# A nanobody against a DUF4440 domain-containing protein

Target, a DUF4440 domain-containing protein from Alphaproteobacteria: MDDDRVWSFEESLWTADAEHYRESIDDECLMVLPTPPFVMSGAQAIEAVASTPRWSSVELTERQVARPQEGLIVVAYRARAEKDGESYEAHCTSTYRWLAHEVWRVVQHQQTPPLTSTVG

Starting nanobody, numbered sequentially along the chain: EVQLVESGGGLVQPGGSLRLSCVGSGRIDLILSVGWYRQAPGQEPEFLARISNGGNTKYADSVKGRFTISRDLAKSTVYLQMDYLKPEDTAVYYCNARLAGFGQEAWGQGTQVTVSS

Structure prediction before any mutation:
């Protein structure tokens, strides 16, 4: 999977529905998100997306792709997602594994929003 | 987990005022915005007002000028001040938090507002 297709795929995971997740998320996927239950299986992520109006758009910047071995892709990036004039920002990673010809699935995703402090 | 609890509903005469409160608890640092919605029996939920983490507000045209959303960060509370209430404002009022991550939402249980003479 070339870099342009990697980034299109990653963008689709921010905006697409649960059917897309069922096709994209590996059975062994683990995710860490900044919302309960924080640590999620792929099945839990699919369920969360099914009950969630998704982000309408996302911009990925600070993009890096690593291919540490054949059949494994790691991405890191900054995301800025938007919906209804609201934005959400996080630095993220995802990992994909190759399963078959032209079939890649997500095995890992993490979002790290910026630290904000209200302690004076 | 993020939990929201509404209060301040009740019976009020037309032309009267009420202030609703939405108190957040748990990981409220993960909340991007808080909004108010209402639902009358047999109808779809209606958006009323929303306040973002940065303090920006948005209102539905149907309530603009009569309803005011505000917050007290120290109390983890969002308010909906409702003035010049009309019988058509009768509904269950819900607060809603939009969360980080997939865009997930949390809802309170609702508070009944009844505008009747």
């Amino acid at each position: 999977m070339d870099d342009d297709r990697v980034w299109s795929f990653e963008e689709s995971l921010w905006t697409a529905d649960a059917e897309h997740y069922r096709e994209s998320i590996d059975d062994e996927c683990l995710m860490v998100l900044p919302t309960p239950p924080f640590v999620m299986s792929g099945a839990q992520a699919i369920e969360a997306v099914a009950s969630t109006p998704r982000w309408s758009s996302v911009e990925l910047t600070e993009r890096q792709v690593a291919r540490p071995q054949e059949g494994l892709i790691v991405v890191a990036y900054r995301a800025r997602a938007e919906k209804d004039g609201e934005s959400y920002e996080a630095h993220c990673t995802s990992t994909y594994r190759w399963l078959a010809h032209e079939v890649w699935r997500v095995v890992q995703h993490q979002q790290t929003p910026p630290l904000t402090s209200t302690v004076g | 987990e993020v939990q929201l609890v509404e209060s301040g509903g009740g019976l009020v005469q037309p032309g009267g005022s009420l202030r609703l409160s939405c108190v957040g608890s748990g990981r409220i640092d993960l909340i991007l915005s808080v909004g108010w919605y209402r639902q009358a029996p047999g109808q779809e939920p209606e958006f009323l007002a929303r306040i973002s983490n940065g303090g920006n507000t948005k209102y539905a045209d149907s309530v603009k000028g009569r309803f005011t959303i505000s917050r007290d960060l120290a109390k983890s509370t969002v308010y909906l001040q409702m003035d010049y209430l009309k019988p058509e404002d009768t509904a269950v009022y819900y607060c809603n938090a939009r969360l980080a991550g997939f865009g997930q939402e949390a809802w309170g249980q609702g508070t009944q507002v009844t505008v009747s003479s």

All structures and binding effects here are computed predictions, with no experimental measurement behind them.

## The nonpolar patch and the neighboring loop

The first variant makes the edit F102M in the binder's CDR3. F102 packs against target Y21, M31, L33, M40, A45, A48, V49 and R54, and forms a backbone hydrogen bond with R54. Predicted binding falls relative to the starting design, which remains the template. No reliable pose emerges, but a flexible methionine probably fills this largely nonpolar site less well than a flat ring.

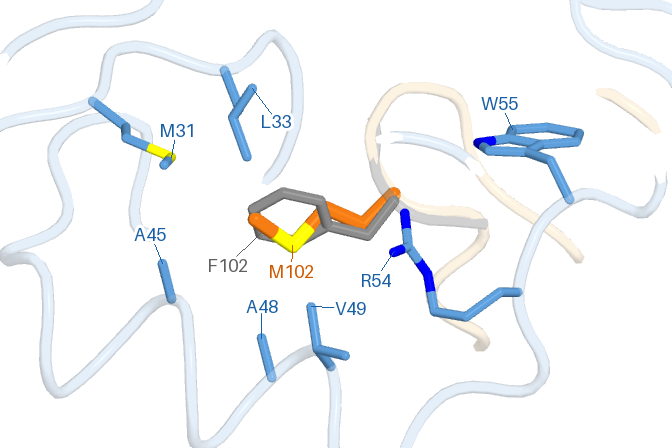
F102M near target M31, L33, V49 and W55, with the old side chain gray, the new one orange and target residues blue. Only one of the repeated predictions is pictured each time, with dashes for its possible hydrogen bonds; the text goes by what most predictions agree on, which may be fewer bonds.

R27A shortens a CDR1 arginine that rests on target F38. With this edit, the binder is expected to outbind the template, and it becomes the new template. A27 packs on target P36, while binder E1 loses P36 and binder L30 loses F38. A small side chain may sit more comfortably against this nonpolar loop, though the contacts alone do not explain the gain.

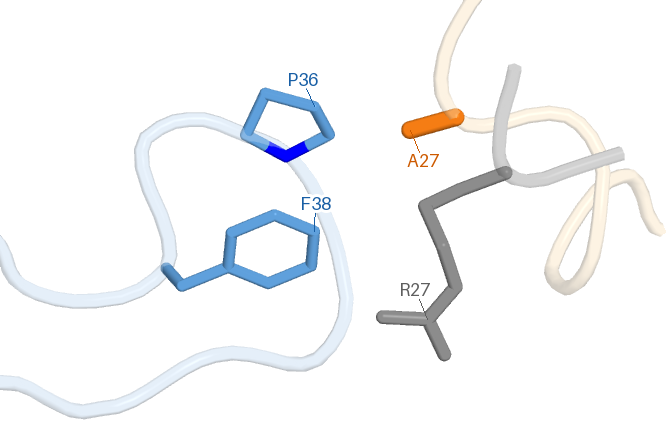
R27A beside target P36 and F38.

F102Y adds a hydroxyl to the ring in the nonpolar patch, where F102 now also makes a backbone hydrogen bond to target W55. The modelled interface is far less stable, and the edit is dropped. The pose is uncertain; the site may lack room or a polar partner for the hydroxyl.

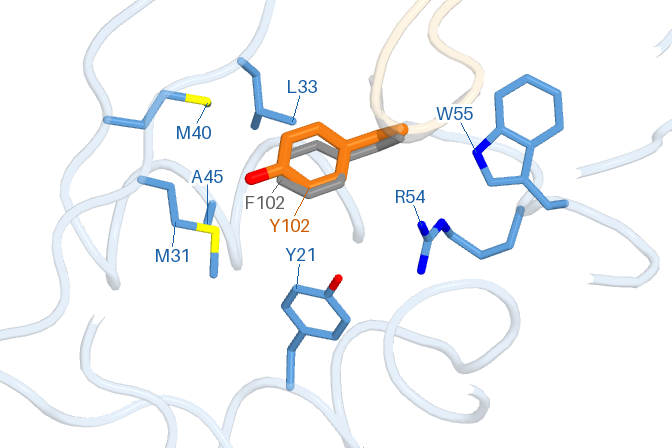
F102Y among target Y21, M31, L33 and M40.

F102M returns, this time alongside A27, replacing the same broadly packed ring. The variant is predicted to be looser than the template and is set aside. M102 keeps the backbone bonds and packs on target L33, A45 and V49, but loses Y21, M31, M40 and A48. Binder L99 gains target T35, which apparently cannot make up for the poorer filling.

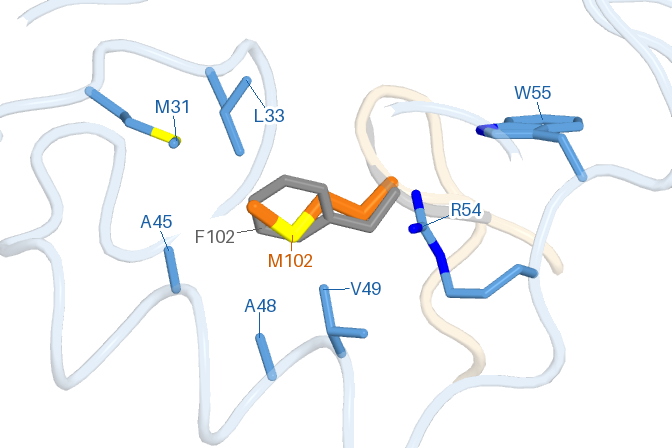
F102M on the R27A template, near target L33, A45 and V49.

## The charged edge and the CDR3 tip

E105K reverses the charge of a CDR3 residue that forms a salt bridge with target K83. In the prediction, it appears to compromise binding, and E105 stays. K105 finds no lasting partner, and binder G103 loses its backbone bond to K83. New packing elsewhere, including binder R98 on target W55, does not compensate, suggesting that K83 is best met by an acid.

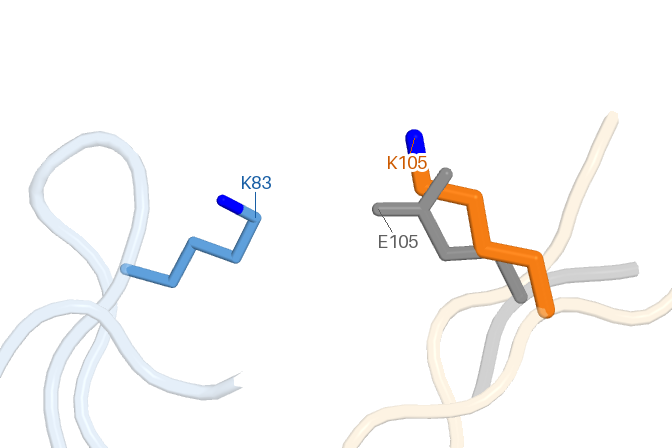
E105K beside target K83.

F102S puts a small polar residue in place of the ring that spans the target's nonpolar patch. Computed binding drops sharply, so the template stands. The model settles on no dependable pose; serine presumably leaves most of the site empty.

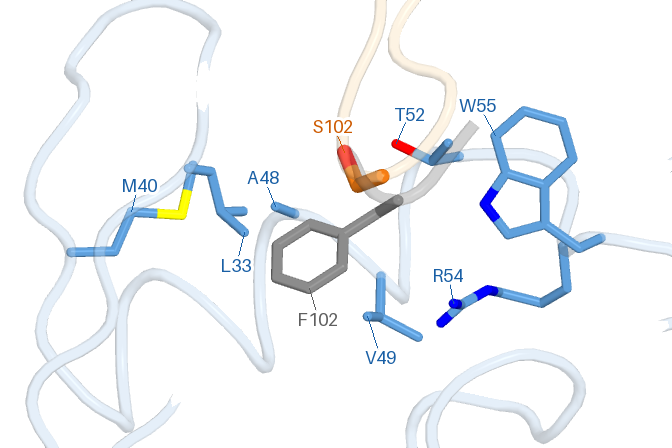
F102S near target L33, M40, A48 and V49.

R98P replaces a CDR3 arginine that forms salt bridges with target D84 and E86 and packs against the like-charged K83. A binder carrying it is expected to fall far short of the template, and it is discarded. Its placement is unresolved. Proline cannot donate hydrogen bonds to the acids and may also distort the base of CDR3.

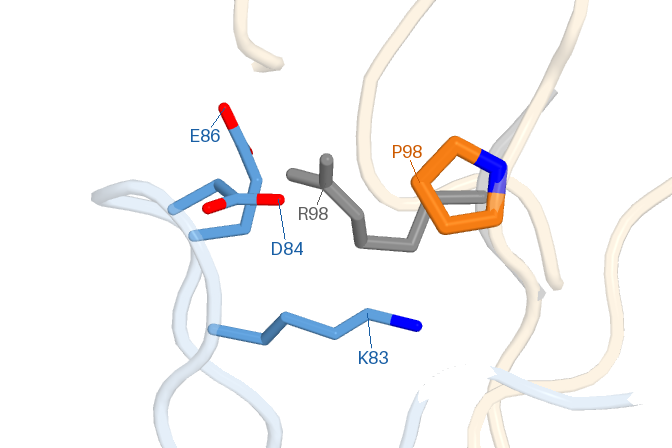
R98P beside target K83, D84 and E86.

G101S adds a side chain to a CDR3 glycine whose backbone hydrogen-bonds to target W55. The predicted interface is much less stable, and glycine is kept. S101 preserves that bond and adds one to target T35, but binder F102 loses target M31 and binder G103 loses K83. Even a small side chain seems to unsettle the loop, at a cost greater than a new hydrogen bond repays.

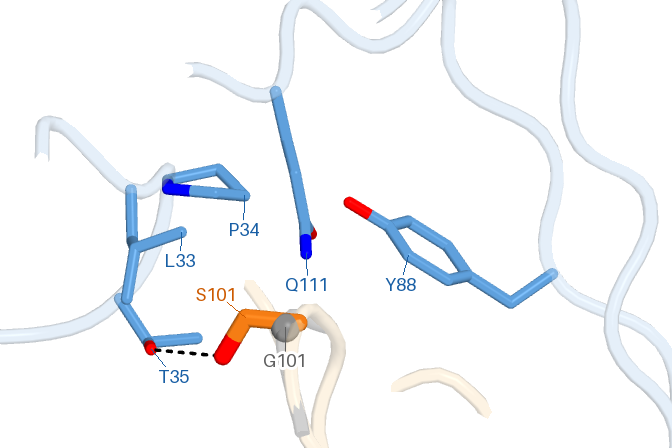
G101S near target L33, P34, T35 and Q111.

G101W places a bulky indole on the same glycine, whose contact is the backbone bond to target W55. The variant is modelled as far looser than the template and goes no further. No trustworthy pose results, probably because the ring has nowhere to fit.

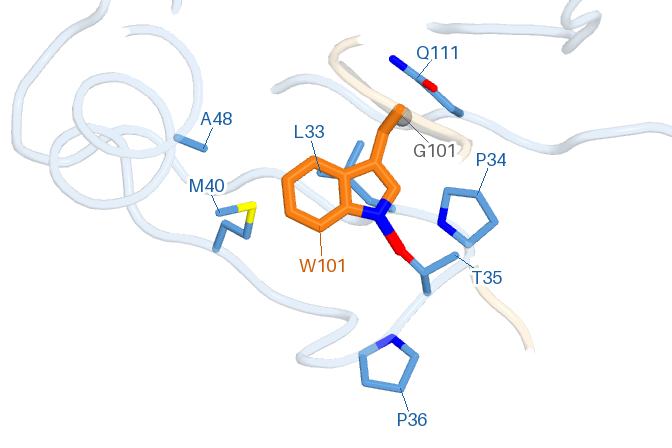
G101W near target L33, P34, T35 and M40.

## The K83, D84 and E86 cluster

R98Y exchanges the arginine bridging target D84 and E86 for a neutral aromatic residue. It appears to weaken computed binding and is not retained. Y98 packs on target K83, D84 and E86 and hydrogen-bonds to D84, but the salt bridges are gone, and binder S33 now only packs on E86 instead of hydrogen-bonding to it. Leaving E86 without these polar partners may be the cost.

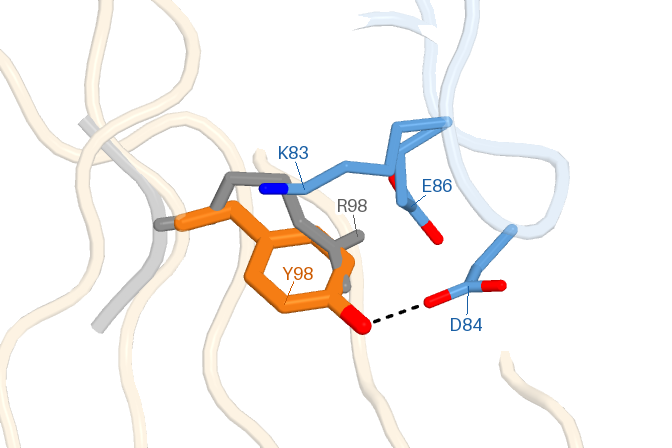
R98Y against target K83, D84 and E86.

R98H offers the same acidic pair a smaller, polar ring in place of arginine. Predicted binding moves neither up nor down, and the template keeps R98. H98 hydrogen-bonds to target E86, and binder E105 gains packing on target P53. The salt bridges thus seem dispensable when E86 stays satisfied, perhaps helped by the removal of a positive charge beside target K83.

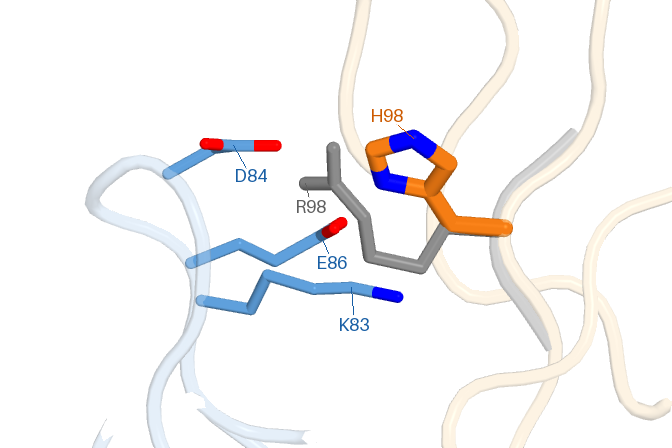
R98H beside target K83, D84 and E86.

G103Y enlarges a CDR3 glycine that makes a backbone hydrogen bond to target K83. With it, the binder is expected to underperform the template by a wide margin, so G103 stays. The model cannot place this variant with confidence. The loop may need glycine's small size or its backbone freedom here.

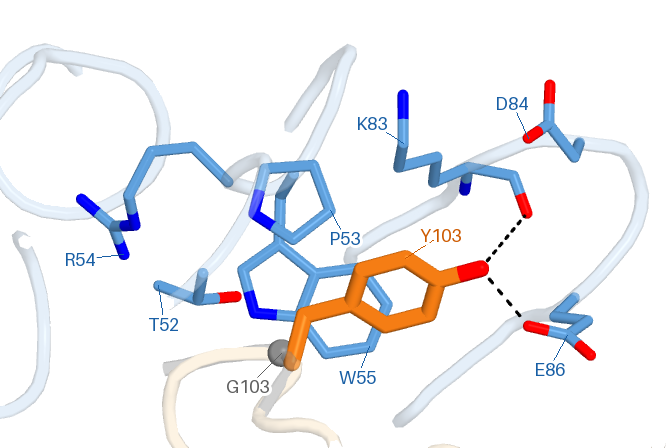
G103Y near target R54, W55, K83 and D84.

## The P34 and Y88 surface and its borders

A100P alters a CDR3 alanine that packs on target P34 and Y88. The modelled interface is more stable, and this variant becomes the template, carrying R27A with it. P100 keeps both partners and adds target T35, while binder L30 regains target F38. Proline plausibly supplies extra nonpolar surface and stiffens the loop in a suitable shape.

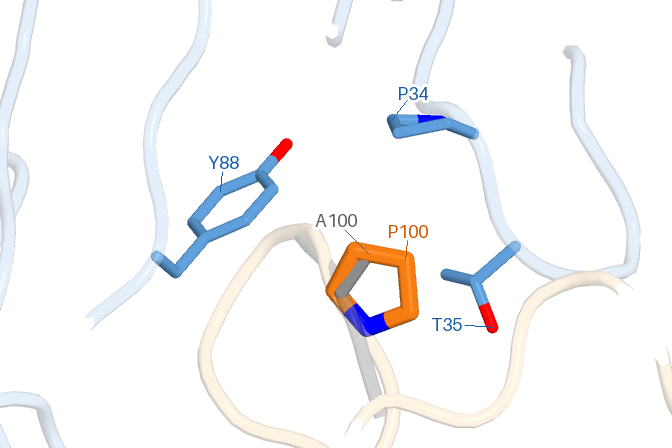
A100P against target P34, T35 and Y88.

R98K keeps the positive charge of the arginine that pairs with target D84 and E86. The variant is predicted to be on par with the template and is not adopted. K98 forms a salt bridge with D84 and packs on E86; binder R50 also reaches E86, and binder G101 gains a backbone bond to target Q111. Lysine seems to preserve enough of the polar network, including the bond from binder S33 to E86.

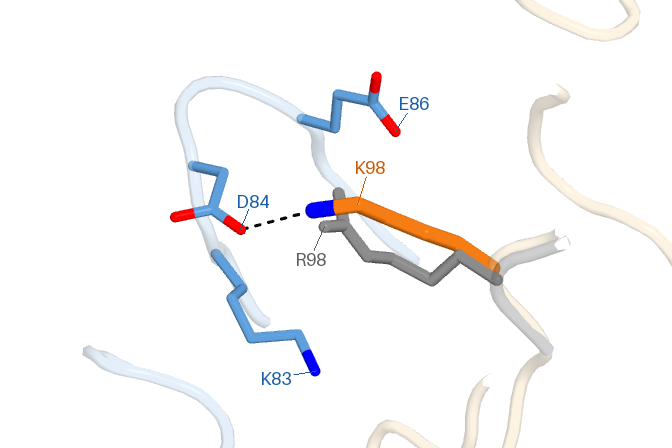
R98K beside target K83, D84 and E86.

G101Y puts an aromatic ring on the glycine that bonds to target W55, now next to binder P100. It appears to damage predicted binding severely and is dropped. Y101 keeps the backbone bond and packs on target L33 and P34, just as binder F102 loses L33 and binder P100 loses P34. The ring seems to take its neighbors' places rather than add to the interface.

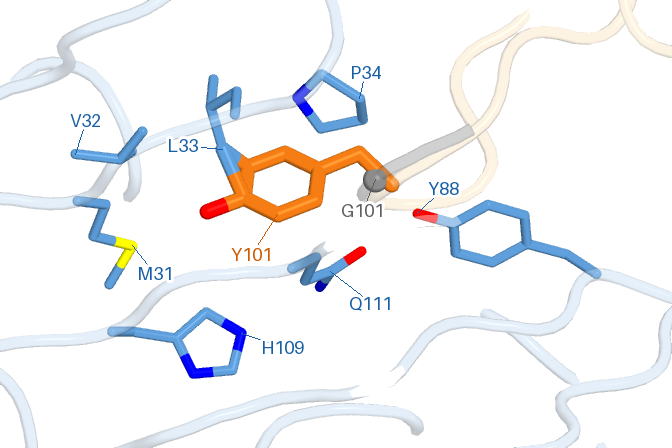
G101Y near target L33, P34, Y88 and Q111.

G101L tries a branched aliphatic side chain on that W55-bonded glycine. Computed binding falls steeply, leaving the template unchanged. No convincing pose is found. Since small, polar, aromatic and aliphatic replacements all fare badly, the likely requirement is to have no side chain at all.

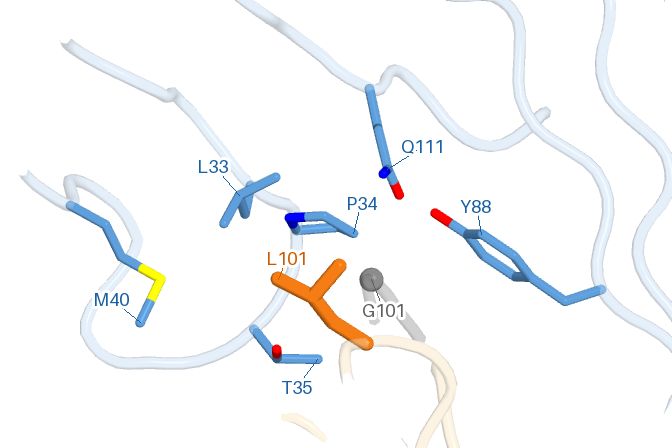
G101L near target L33, P34, T35 and Y88.

L32M changes a CDR1 leucine that packs on target Y88. With this edit, the binder is expected to outbind the template, and it takes over as template. M32 holds Y88 and also reaches target W55 and E86. The longer, unbranched chain probably extends to surface that leucine cannot cover.

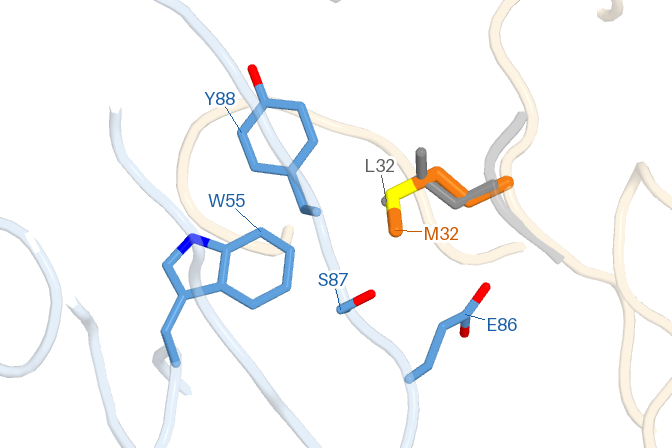
L32M among target W55, E86, S87 and Y88.

R98G removes the side chain that packs on target K83 and bridges D84 and E86. The predicted interface is less stable, and R98 remains. G98 only grazes E86, while the binder's A27, M32 and S33 lose their contacts with target P36, W55 and E86, respectively. As with tyrosine, the S33 hydrogen bond disappears, suggesting that position 98 also helps hold CDR1 in place.

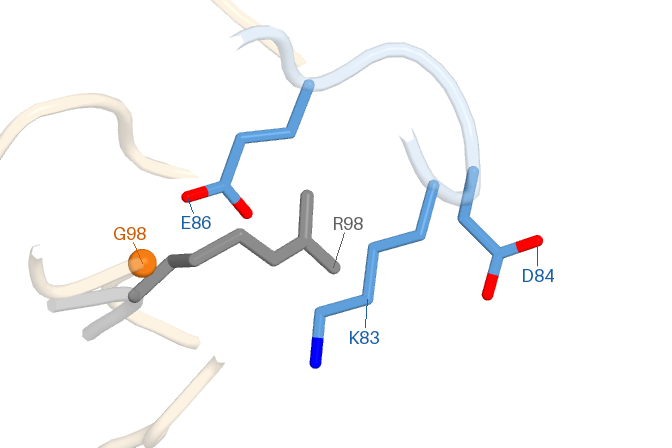
R98G beside target K83, D84 and E86.

## What this target wants

The best design overall combines R27A, L32M and A100P. It is predicted to bind far better than the start, with a confidently modelled interface.

Final sequence: EVQLVESGGGLVQPGGSLRLSCVGSGAIDLIMSVGWYRQAPGQEPEFLARISNGGNTKYADSVKGRFTISRDLAKSTVYLQMDYLKPEDTAVYYCNARLPGFGQEAWGQGTQVTVSS

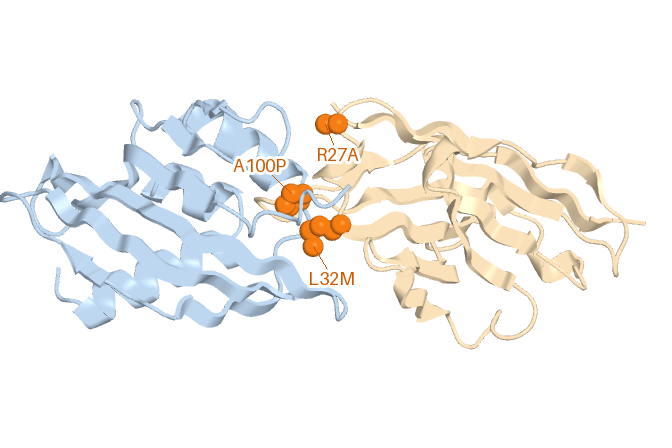
The final complex, with the target pale blue, the binder pale orange and side chains that differ from the start as orange spheres.

The predictions favor a CDR3 that sets phenylalanine 102 into the target's nonpolar patch around M31, L33, M40 and V49, flanked by glycines at 101 and 103. This stretch makes backbone hydrogen bonds to target R54, W55 and K83. Around it, they favor closely fitting nonpolar residues on the binder: proline at 100 against target P34, T35 and Y88, methionine at 32 against W55 and Y88, and alanine at 27 beside P36.

At the charged edge, they favor glutamate at binder position 105 opposite target K83, and arginine, lysine or histidine at 98 facing D84 and E86, with the hydrogen bond from binder S33 to E86 intact.

The binder changes to avoid, by these predictions, are any side chain at 101, bulk at 103, a polar or flexible substitute for F102, a positive charge at 105, and proline, glycine or tyrosine at 98. A new contact seems to be of little use when it displaces those its neighbors already make.